Binder, the nanobody (VHH) used as the starting design: QVQLQESGGGLVQPGGSLRLSCAASGSDFSKYMIGWYRQPPGKQREWVATITSRGNIRYADSVKGRFAISRDNAKNTVYLQMNDLKPEDTAVYYCNALYGIPHSWGQGTQVTVSS
Target, 2-iminobutanoate/2-iminopropanoate deaminase: MKLIYTDQAPAAVGPYSQAVQLSNGFLYISGQLGFDPKTMVLGTDIQTQASQVLANINAILIAANYNKNNVVKTTILLKDINDFSVVNEVYETFFGLHKPARSTFAVKDLPKAGLVEIEIIAFK

In silico complex, binder last:
């Protein structure tokens, strides 16, 4: 089991790793919020946060020698279900023709007043 | 890379209206999600409204019912119709385009609402 770290994504600020890589080829990436990894500031709007979430995930994939086409499952957590259409468009642009399995649902609150959080599972 | 230019700002009395334009050049504008943002004097930039490439729209609570965002892909332009303007709407207004990677901010257009 290998713990993955990169300074190109927000540092883990609690008892978790950015990602855990298993010897069987699975990679589990912790749910990412839309923090800028340098400033640790959240964007003011859903499209900016969603874009940053996916950029953070991509940085972690790269650090583990994976890419977005290795993603097999995504889970999207929303503060407000009405933001789904905006998040979905950002998500579609990120993944292009790749279509991982997906769950999407609204939650009561996200950490640090985030608007969106995405976790992923990858395999290669 | 898309380049954006904001226009249509000015001085207006409370209760008045303005229409801002965000004109794009350099790329196929129709694929971009466009956001309007504003920076009030002495405050951080805040989000105002968004229109997706498919035409889905979201507004900040502070402007719902008063502002309307629209797009004209034939003219590569997004509009922000601002009605019932209030002094707290005074700010520099910016548009920003999102398609996967880093946005550039323009110079903005000043809107001043005062009697």
């Amino acid at each position: 089991m290998k713990l993955i770290y990169t300074d190109q994504a927000p540092a883990a600020v609690g008892p978790y790793s950015q990602a855990v890589q298993l010897s069987n080829g699975f990679l589990y990436i912790s749910g990412q919020l839309g923090f800028d990894p340098k400033t640790m500031v959240l964007g003011t709007d859903i499209q900016t946060q969603a874009s940053q979430v996916l950029a953070n995930i991509n940085a972690i994939l790269i650090a583990a020698n994976y890419n977005k086409n290795n993603v097999v499952k995504t889970t999207i957590l929303l503060k407000d279900i009405n933001d789904f259409s905006v998040v979905n468009e950002v998500y579609e642009t990120f993944f292009g023709l790749h279509k991982p399995a997906r769950s999407t649902f609204a939650v009561k609150d996200l950490p640090k007043a985030g608007l969106v959080e995405i976790e992923i599972i990858a395999f290669k | 890379q898309v380049q954006l230019q904001e226009s249509g700002g000015g001085l207006v009395q409370p209760g008045g209206s303005l229409r801002l334009s965000c004109a794009a050049s350099g790329s196929d504008f129709s694929k971009y999600m466009i956001g309007w943002y504003r920076q009030p004097p002495g405050k951080q930039r805040e989000w105002v409204a968004t229109i997706t490439s498919r035409g889905n729209i979201r507004y900040a609570d502070s402007v719902k019912g008063r502002f309307a965002i629209s797009r004209d892909n034939a003219k590569n332009t997004v509009y922000l119709q601002m009605n019932d303007l209030k002094p707290e709407d005074t700010a520099v207004y910016y548009c920003n385009a999102l398609y996967g990677i880093p946005h550039s901010w323009g110079q903005g257009t000043q809107v001043t609402v005062s009697s």

Binder residues were counted straight along the chain shown, not by an antibody numbering scheme. The binder sat on helical stretches of the target running from Q47 to N58 and from N82 to F94, with the loop residues T44 and D45 at one edge. The surface was mixed: V86, V90, L54, A55 and F94 offered oily patches, D45, D83, E89 and E92 carried negative charge, and Q47, S51 and T93 could take part in hydrogen bonds.

In the starting design, M33 in CDR1 lay against Q47, V86 and E89. In CDR2, T50 hydrogen-bonded to Q47, S53 held E89 through both its backbone and its side chain, and R54 and R58 formed salt bridges with E92 and with D80 and D83. L98 and Y99 in CDR3 rested on Q47 and T93, while framework residues Y37 and W47 met D45. No binding was measured for any of this; the structures and the effects described here were all computed by structure prediction, and whether any candidate truly binds is unknown.

The first candidate carried T52L, in CDR2. Its affinity for the target was estimated to be higher than that of the parent sequence, so L52 was carried forward. T52 had touched V86 and E89; L52 touched both and reached S85 as well. A likely reason is that a larger, oily side chain suited the patch around V86 better than a small polar one. The CDR3 loop also shifted, with I101 now meeting L54 and F94 and its backbone hydrogen-bonding to S51. In exchange, N56 left S85, and R58 lost its salt bridge with D80 and its contact with N82.

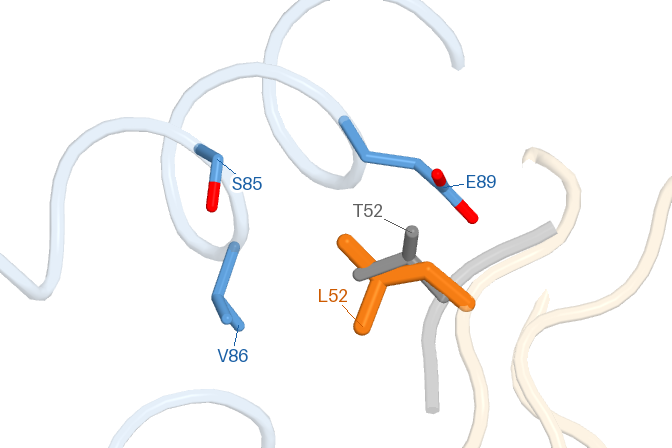
T52L in close-up, with the old side chain in gray, the new one in orange and target residues S85, V86 and E89 in blue. Dashes in these pictures mark polar contacts in a single prediction; the description keeps to bonds found in a majority of the models.

The next candidate changed I101, in CDR3, to methionine. The predicted outcome of I101M was a large loss of binding to the target, and the parent sequence stayed in place. I101 had sat among L54, A55 and F94, with its backbone bonded to S51. M101 kept no lasting contact with the target, and the neighboring G100 lost its own backbone hydrogen bond to S51. Methionine is also oily, so polarity does not account for this; its longer, more flexible chain may have fitted the pocket less well.

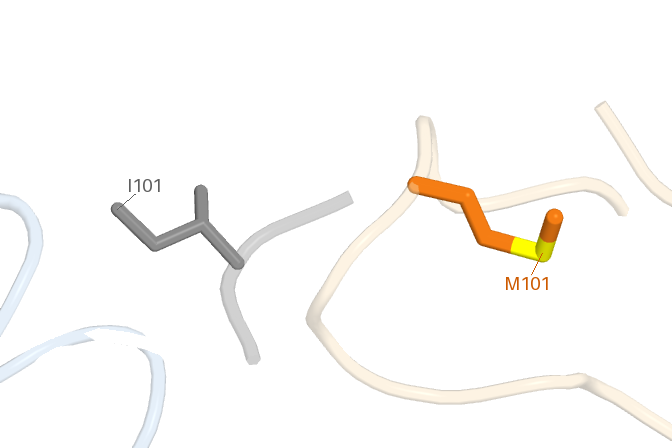
I101M in close-up, with the old binder laid onto the new pose and no target residue near enough to be drawn.

Two CDR2 swaps came together in the next candidate, T50M + R54P. When introduced into this binder, the pair was predicted to impair binding to the target severely, and it was not kept. In the parent sequence T50 hydrogen-bonded to Q47 and lay against it, while R54 made a salt bridge with E92. The model reached no trustworthy arrangement for the variant, so its new contacts cannot be read. Proline carries no charge, so the R54 salt bridge could not have survived, but the pair does not show how much of the loss belonged to either swap.

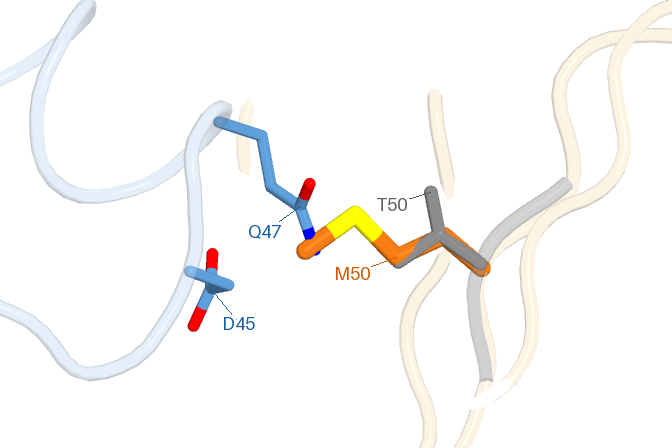
T50M in close-up, with the variant laid onto the earlier design's pose and target residues D45 and Q47 drawn.

Y32K was tried next, in CDR1. For binding to the target, it was predicted to be strongly detrimental, and the parent sequence was retained. Y32 had made no lasting contact with the target, and K32 only grazed E89. The visible changes were in CDR3: L98 moved off S51, and both G100 and I101 lost their backbone hydrogen bonds to that residue. Opposite charges at K32 and E89 might have been expected to help, so the local contacts do not explain the result.

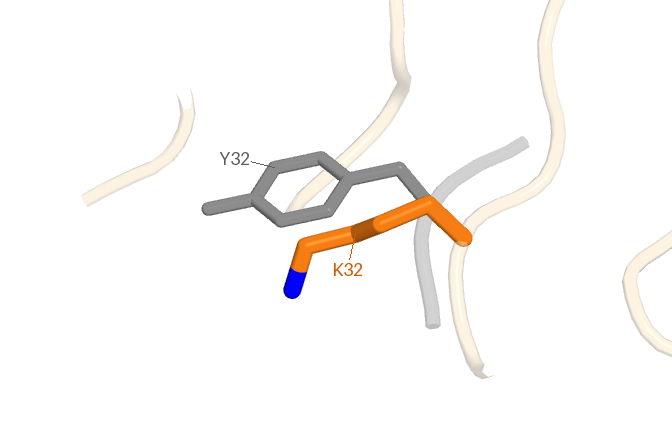
Y32K in close-up, with no target residue near enough to be drawn.

The next candidate returned to position 50 with a single swap, T50K. Its affinity for the target was estimated to be far lower than that of the parent sequence, which therefore remained the base. T50 had been hydrogen-bonded to Q47 and resting on it. With lysine there, the binder had no reliably predicted placement, so no replacement contact can be described. One plausible reason is that a long, charged side chain was poorly suited to a position facing Q47 near the oily V86.

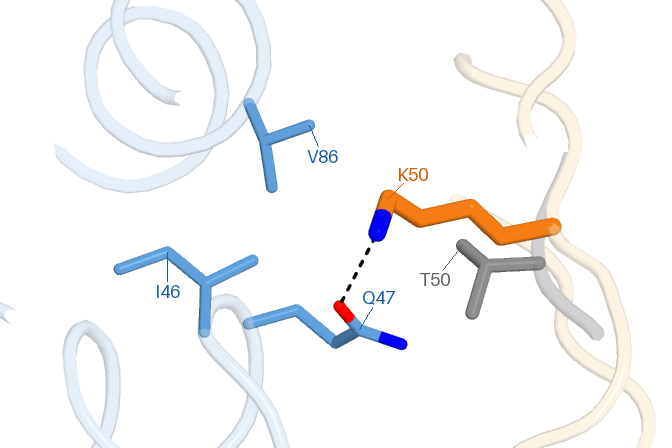
T50K in close-up, with target residues I46, Q47 and V86 drawn.

S53K followed, further along CDR2. The predicted outcome was a loss of binding to the target, plain though not among the most severe, and S53 was restored. S53 had held E89 with both backbone and side chain. K53 kept the backbone hydrogen bond, lay against E89 and added a salt bridge with E92, while R54 turned to E89. Those look like gains, but T50 came away from Q47, L98 left S51, and G100 lost its backbone bond to S51. The larger side chain may have cost more across the interface than its new charge pairing returned.

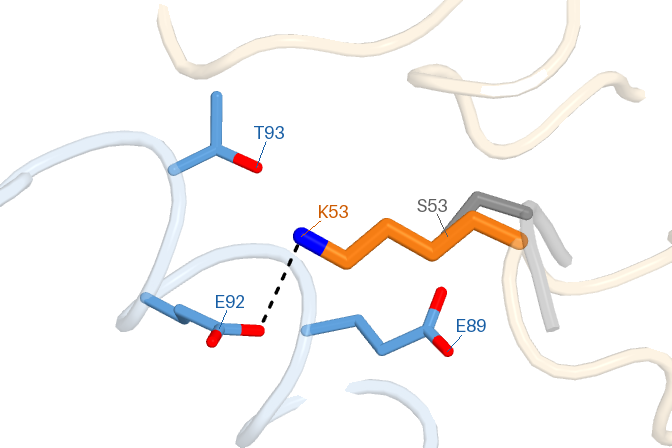
S53K in close-up, with target residues E89, E92 and T93 drawn.

The same position was then given histidine, S53H. When introduced into this binder, the swap was predicted to impair binding to the target badly, and it was set aside. H53 retained the backbone hydrogen bond to E89 and rested against that residue, but the side-chain hydrogen bond made by serine was gone. I101 also lost its backbone bond to S51. As with lysine, the newcomer was much bulkier than serine, which suggests limited room here.

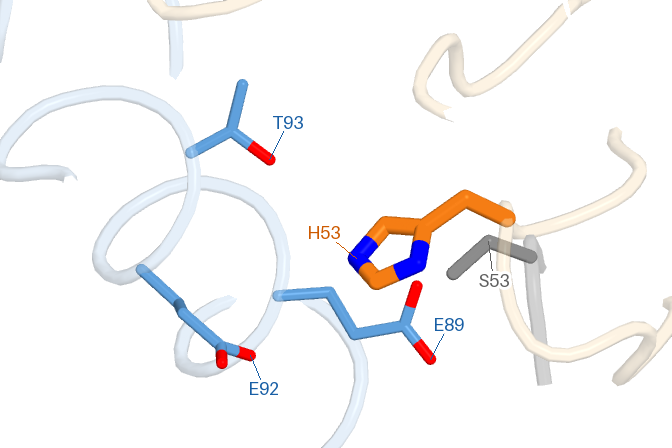
S53H in close-up, with target residues E89, E92 and T93 drawn.

L52I + S53T altered two neighbors in CDR2. For binding to the target, the combination was predicted to be strongly detrimental, and neither swap was adopted. L52 had covered S85, V86 and E89, and S53 had bonded to E89 twice. The variant's pose was too uncertain for its contacts to be read. Both replacements were conservative, isoleucine being as oily as leucine and threonine keeping serine's hydroxyl, so neither polarity nor charge offers an explanation. The blame cannot be divided between them.

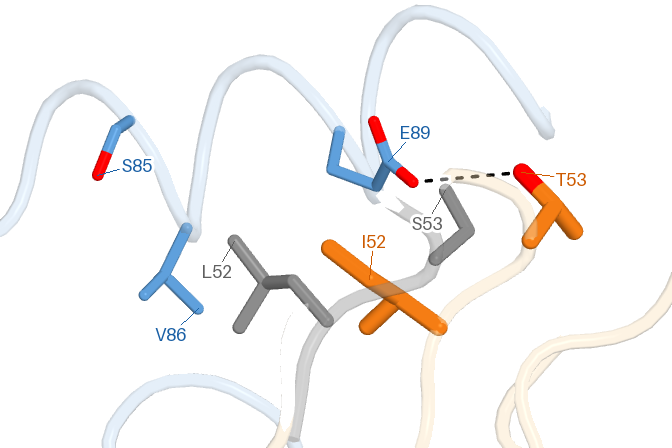
L52I and S53T in close-up, with target residues S85, V86 and E89 drawn.

In CDR1, the next candidate replaced M33 with serine. The affinity of the M33S variant for the target was estimated to be far lower than that of the parent sequence, and the methionine was kept. M33 had spread across Q47, V86, E89 and V90, making it one of the broader contacts in the interface. No dependable pose emerged with S33. Serine is small and polar, so it probably could not replace the oily surface that methionine had laid over the two valines.

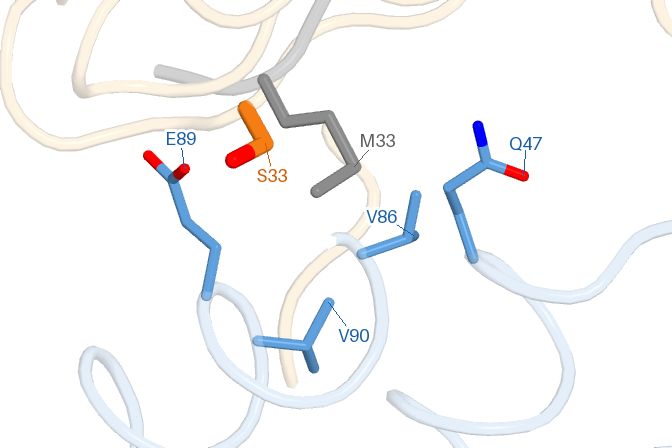
M33S in close-up, with target residues Q47, V86, E89 and V90 drawn.

Y99W exchanged one aromatic side chain for a larger one in CDR3. The predicted outcome was a large loss of binding to the target, and Y99 stayed. Both side chains rested on T93, so the direct contact survived. The differences lay nearby, where L98 no longer touched S51 and I101 lost its backbone hydrogen bond to the same residue. Tryptophan's extra bulk may have disturbed the loop, though these few changes hardly account for so large an effect.

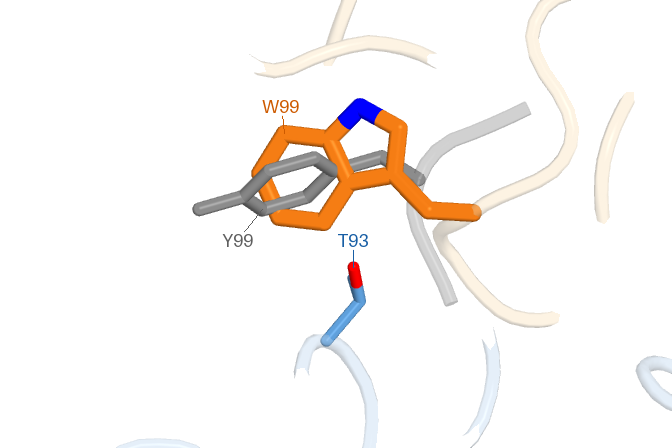
Y99W in close-up, with target residue T93 drawn.

One residue along, the next candidate carried G100S. When introduced into this binder, it was predicted to impair binding to the target, by a plain rather than a drastic margin, and G100 was retained. The glycine had given a backbone hydrogen bond to S51; S100 had no lasting target contact. I101 moved onto S51 and Q52, losing its backbone bond to S51 and its contact with L54, and L98 also left S51. Adding even a small side chain where glycine had none may have shifted the loop.

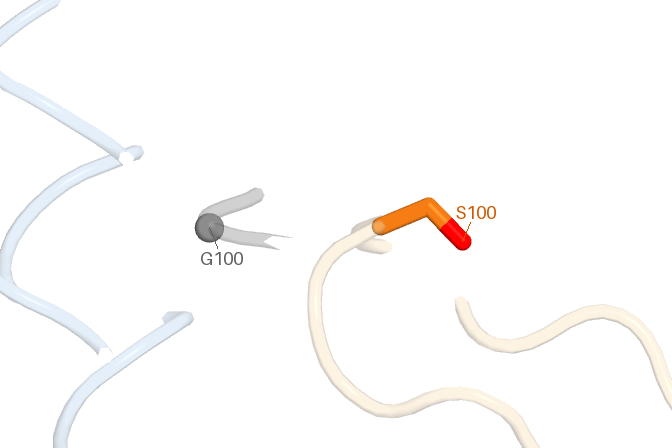
G100S in close-up, with the old binder laid onto the new pose and no target residue near enough to be drawn.

P102V came next, still in CDR3. For binding to the target, this swap was predicted to be beneficial, and V102 joined the parent sequence. Neither proline nor valine made a lasting contact with the target. Beside it, H103 gained a hydrogen bond to S51, while I101 gave up its backbone bond to that residue. Valine lacks proline's ring and its restraint on the backbone, so an indirect effect through the loop is reasonable, but the contacts do not prove it.

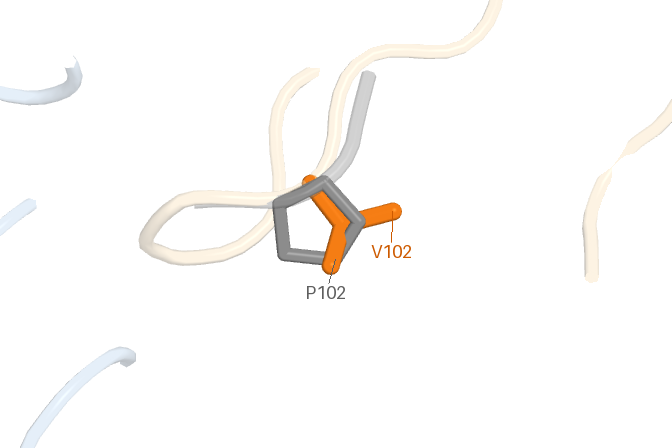
P102V in close-up, with no target residue near enough to be drawn.

The next candidate combined R58K in CDR2 with I101Y in CDR3. Its affinity for the target was estimated to be close to that of the parent sequence, and with no clear advantage it was not carried forward. R58 had made a salt bridge with D83 and touched V86; K58 still touched V86 but hydrogen-bonded to the backbone of N82 instead. I101 had met L54, A55, N58 and F94. Y101 exchanged L54 for S51 and added a hydrogen bond to N58. W47 and G100 each lost a backbone hydrogen bond, to T44 and S51. Gains and losses may have offset one another, but the separate effects remain unknown.

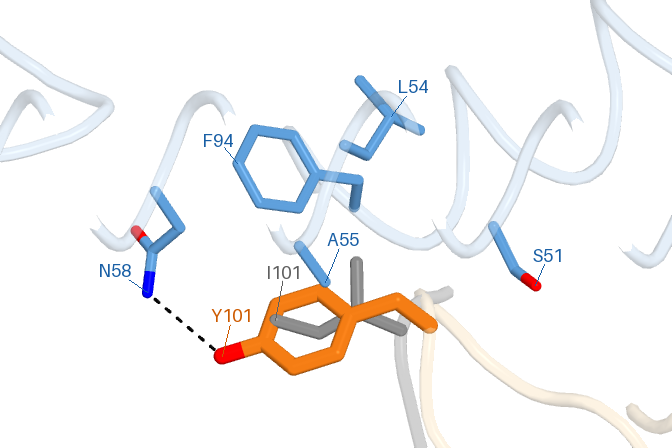
I101Y in close-up, with target residues S51, L54, A55, N58 and F94 drawn.

M33W + I101Y paired the same tyrosine with a new CDR1 residue. The predicted outcome was a large loss of binding to the target, so both original residues stayed. W33 touched everything M33 had, namely Q47, V86, E89 and V90, and added a hydrogen bond to E89. Y101 made the same contacts as in the previous candidate. Elsewhere, Y37 lost its hydrogen bond to Q47, T50 came off Q47, and L52 left S85. Because I101Y had been tolerated alongside R58K, suspicion falls on the bulky tryptophan, but M33W was never tested alone.

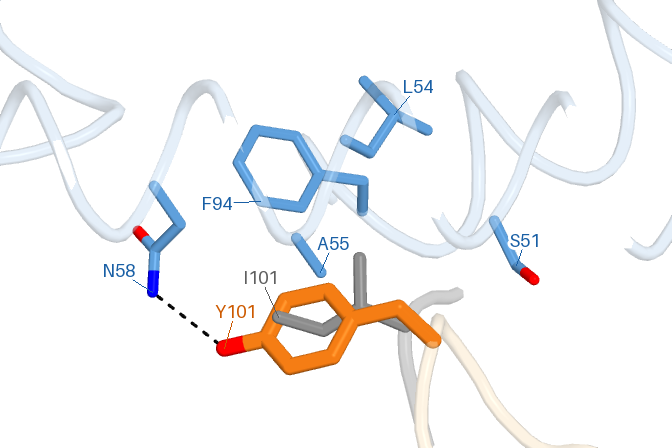
I101Y in close-up, with target residues S51, L54, A55, N58 and F94 drawn.

Y32K + T50I brought lysine back to CDR1 together with a new residue in CDR2. When introduced into this binder, the pair was predicted to improve binding to the target, and both swaps were carried forward. K32 grazed E89, just as Y32 had. T50 had hydrogen-bonded to Q47; I50 gave that up but lay across both Q47 and V86. Isoleucine keeps threonine's branched shape while being oily, which probably suited V86. Some contacts made by M33, Y37 and W47 were lost. Y32K alone had fared poorly in an earlier parent, which points to T50I as the helpful partner without proving it.

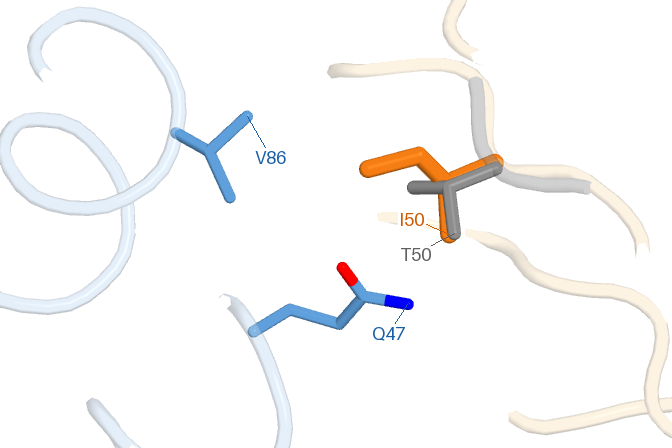
T50I in close-up, with target residues Q47 and V86 drawn.

K31G + G100E then changed CDR1 and CDR3 at once. For binding to the target, the pair was predicted to be strongly detrimental, and the parent sequence was left unchanged. K31 had only brushed E89 and T93, and G31 reached neither. G100 had used its backbone to hydrogen-bond to S51 and T93, whereas E100 merely grazed T93. M33 also left V86, and L98 moved from Q47 and S51 to V90. A large charged side chain in place of glycine may have displaced the loop, but the loss of K31 could have contributed.

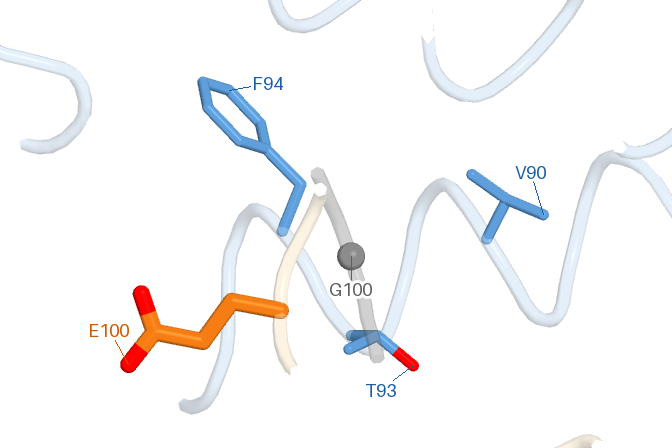
G100E in close-up, with target residues V90, T93 and F94 drawn.

I101S tested a small polar residue in CDR3. The variant's affinity for the target was estimated to be lower than that of the parent sequence, a plain drop, and I101 was kept. The isoleucine had touched L54, A55, N58 and F94; the serine reached only L54 and A55. R58 gained a hydrogen bond to the backbone of N82, but G100 lost its backbone bond to S51. The simplest inference is that serine offered too little oily surface to cover F94 and its neighbors.

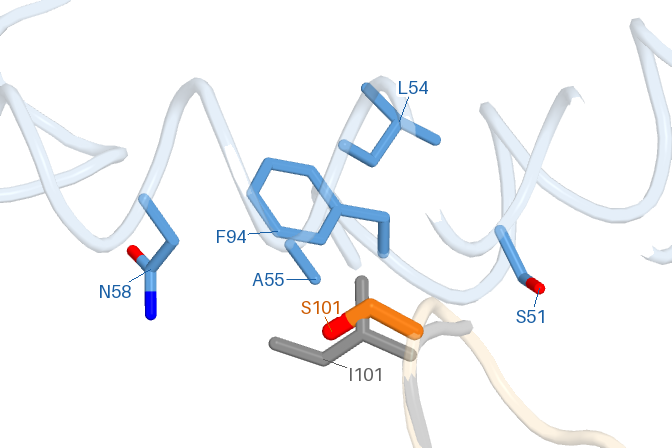
I101S in close-up, with target residues S51, L54, A55, N58 and F94 drawn.

R58Y + L98Q changed CDR2 and CDR3 together. The predicted outcome was a large loss of binding to the target, and neither swap was kept. R58 had paired with D83 and touched V86; Y58 kept only V86, since tyrosine has no positive charge to offer the aspartate. L98 had rested on Q47 and S51. Q98 stayed on Q47 and hydrogen-bonded to its backbone, but lost S51. M33 moved from V86 to V90, I50 also left V86, and G100 lost its bond to S51. The lost salt bridge is a reasonable suspect, though the share due to each swap is unresolved.

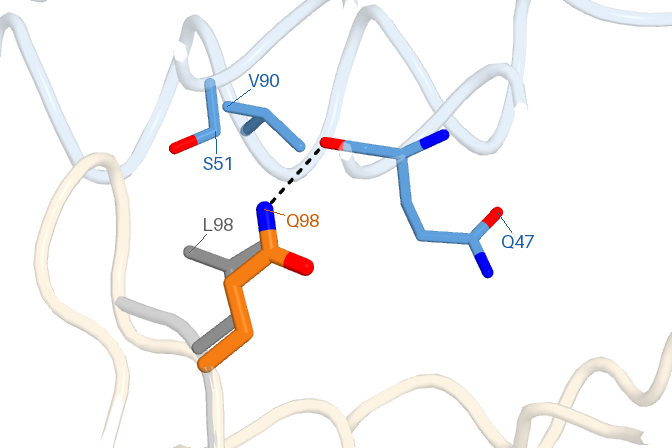
L98Q in close-up, with target residues Q47, S51 and V90 drawn.

The best design overall was therefore the parent sequence carrying Y32K, T50I, T52L and P102V, predicted to bind far better than the starting design: QVQLQESGGGLVQPGGSLRLSCAASGSDFSKKMIGWYRQPPGKQREWVAIILSRGNIRYADSVKGRFAISRDNAKNTVYLQMNDLKPEDTAVYYCNALYGIVHSWGQGTQVTVSS

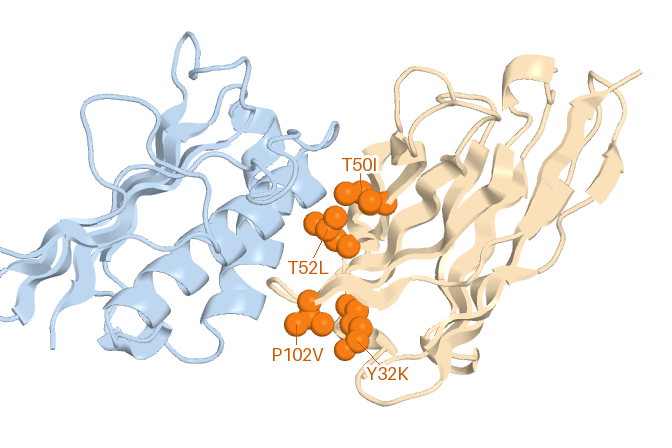
The whole final complex, with the target in pale blue, the binder in pale orange and the side chains that differ from the start shown as orange spheres.

For this target, the predictions favored an oily center with polar anchors around it. M33, I50 and L52 formed that center over Q47, V86 and E89. Position 33 wanted methionine's long, oily side chain: serine failed, and tryptophan failed in a pair. Position 50 appeared to want a compact, branched, oily residue; lysine was heavily penalized, and methionine failed alongside R54P. Leucine at 52 was better than threonine, while isoleucine remains unresolved because it was tried only with S53T.

S53 was best left as serine, small enough to fit and able to hold E89 with both backbone and side chain. Lysine and histidine were each worse there, even when lysine added a salt bridge. R58 should keep a positive charge near D83. Lysine was tolerated in a pair, whereas tyrosine belonged to a pair that lost badly.

In CDR3, I101 filled the pocket formed by L54, A55, N58 and F94. Methionine and serine were poor substitutes, while tyrosine was tolerated in one pair but not in another. G100 should stay glycine so that its backbone can reach S51 and T93, and Y99 should stay tyrosine against T93. L98 is best kept on Q47 and S51, though glutamine was never tested there alone. Valine at 102 helped without touching the target, perhaps by letting H103 reach S51.

K32 is the least certain part of the final design, since it was harmful alone in an earlier parent and favorable only beside I50. Above all, the predictions advise against putting bulk or charge into the tight spots at 53 and 100, and against judging a swap by its own new contacts alone. Several candidates kept or gained a local contact while the neighboring loop lost its hold on S51.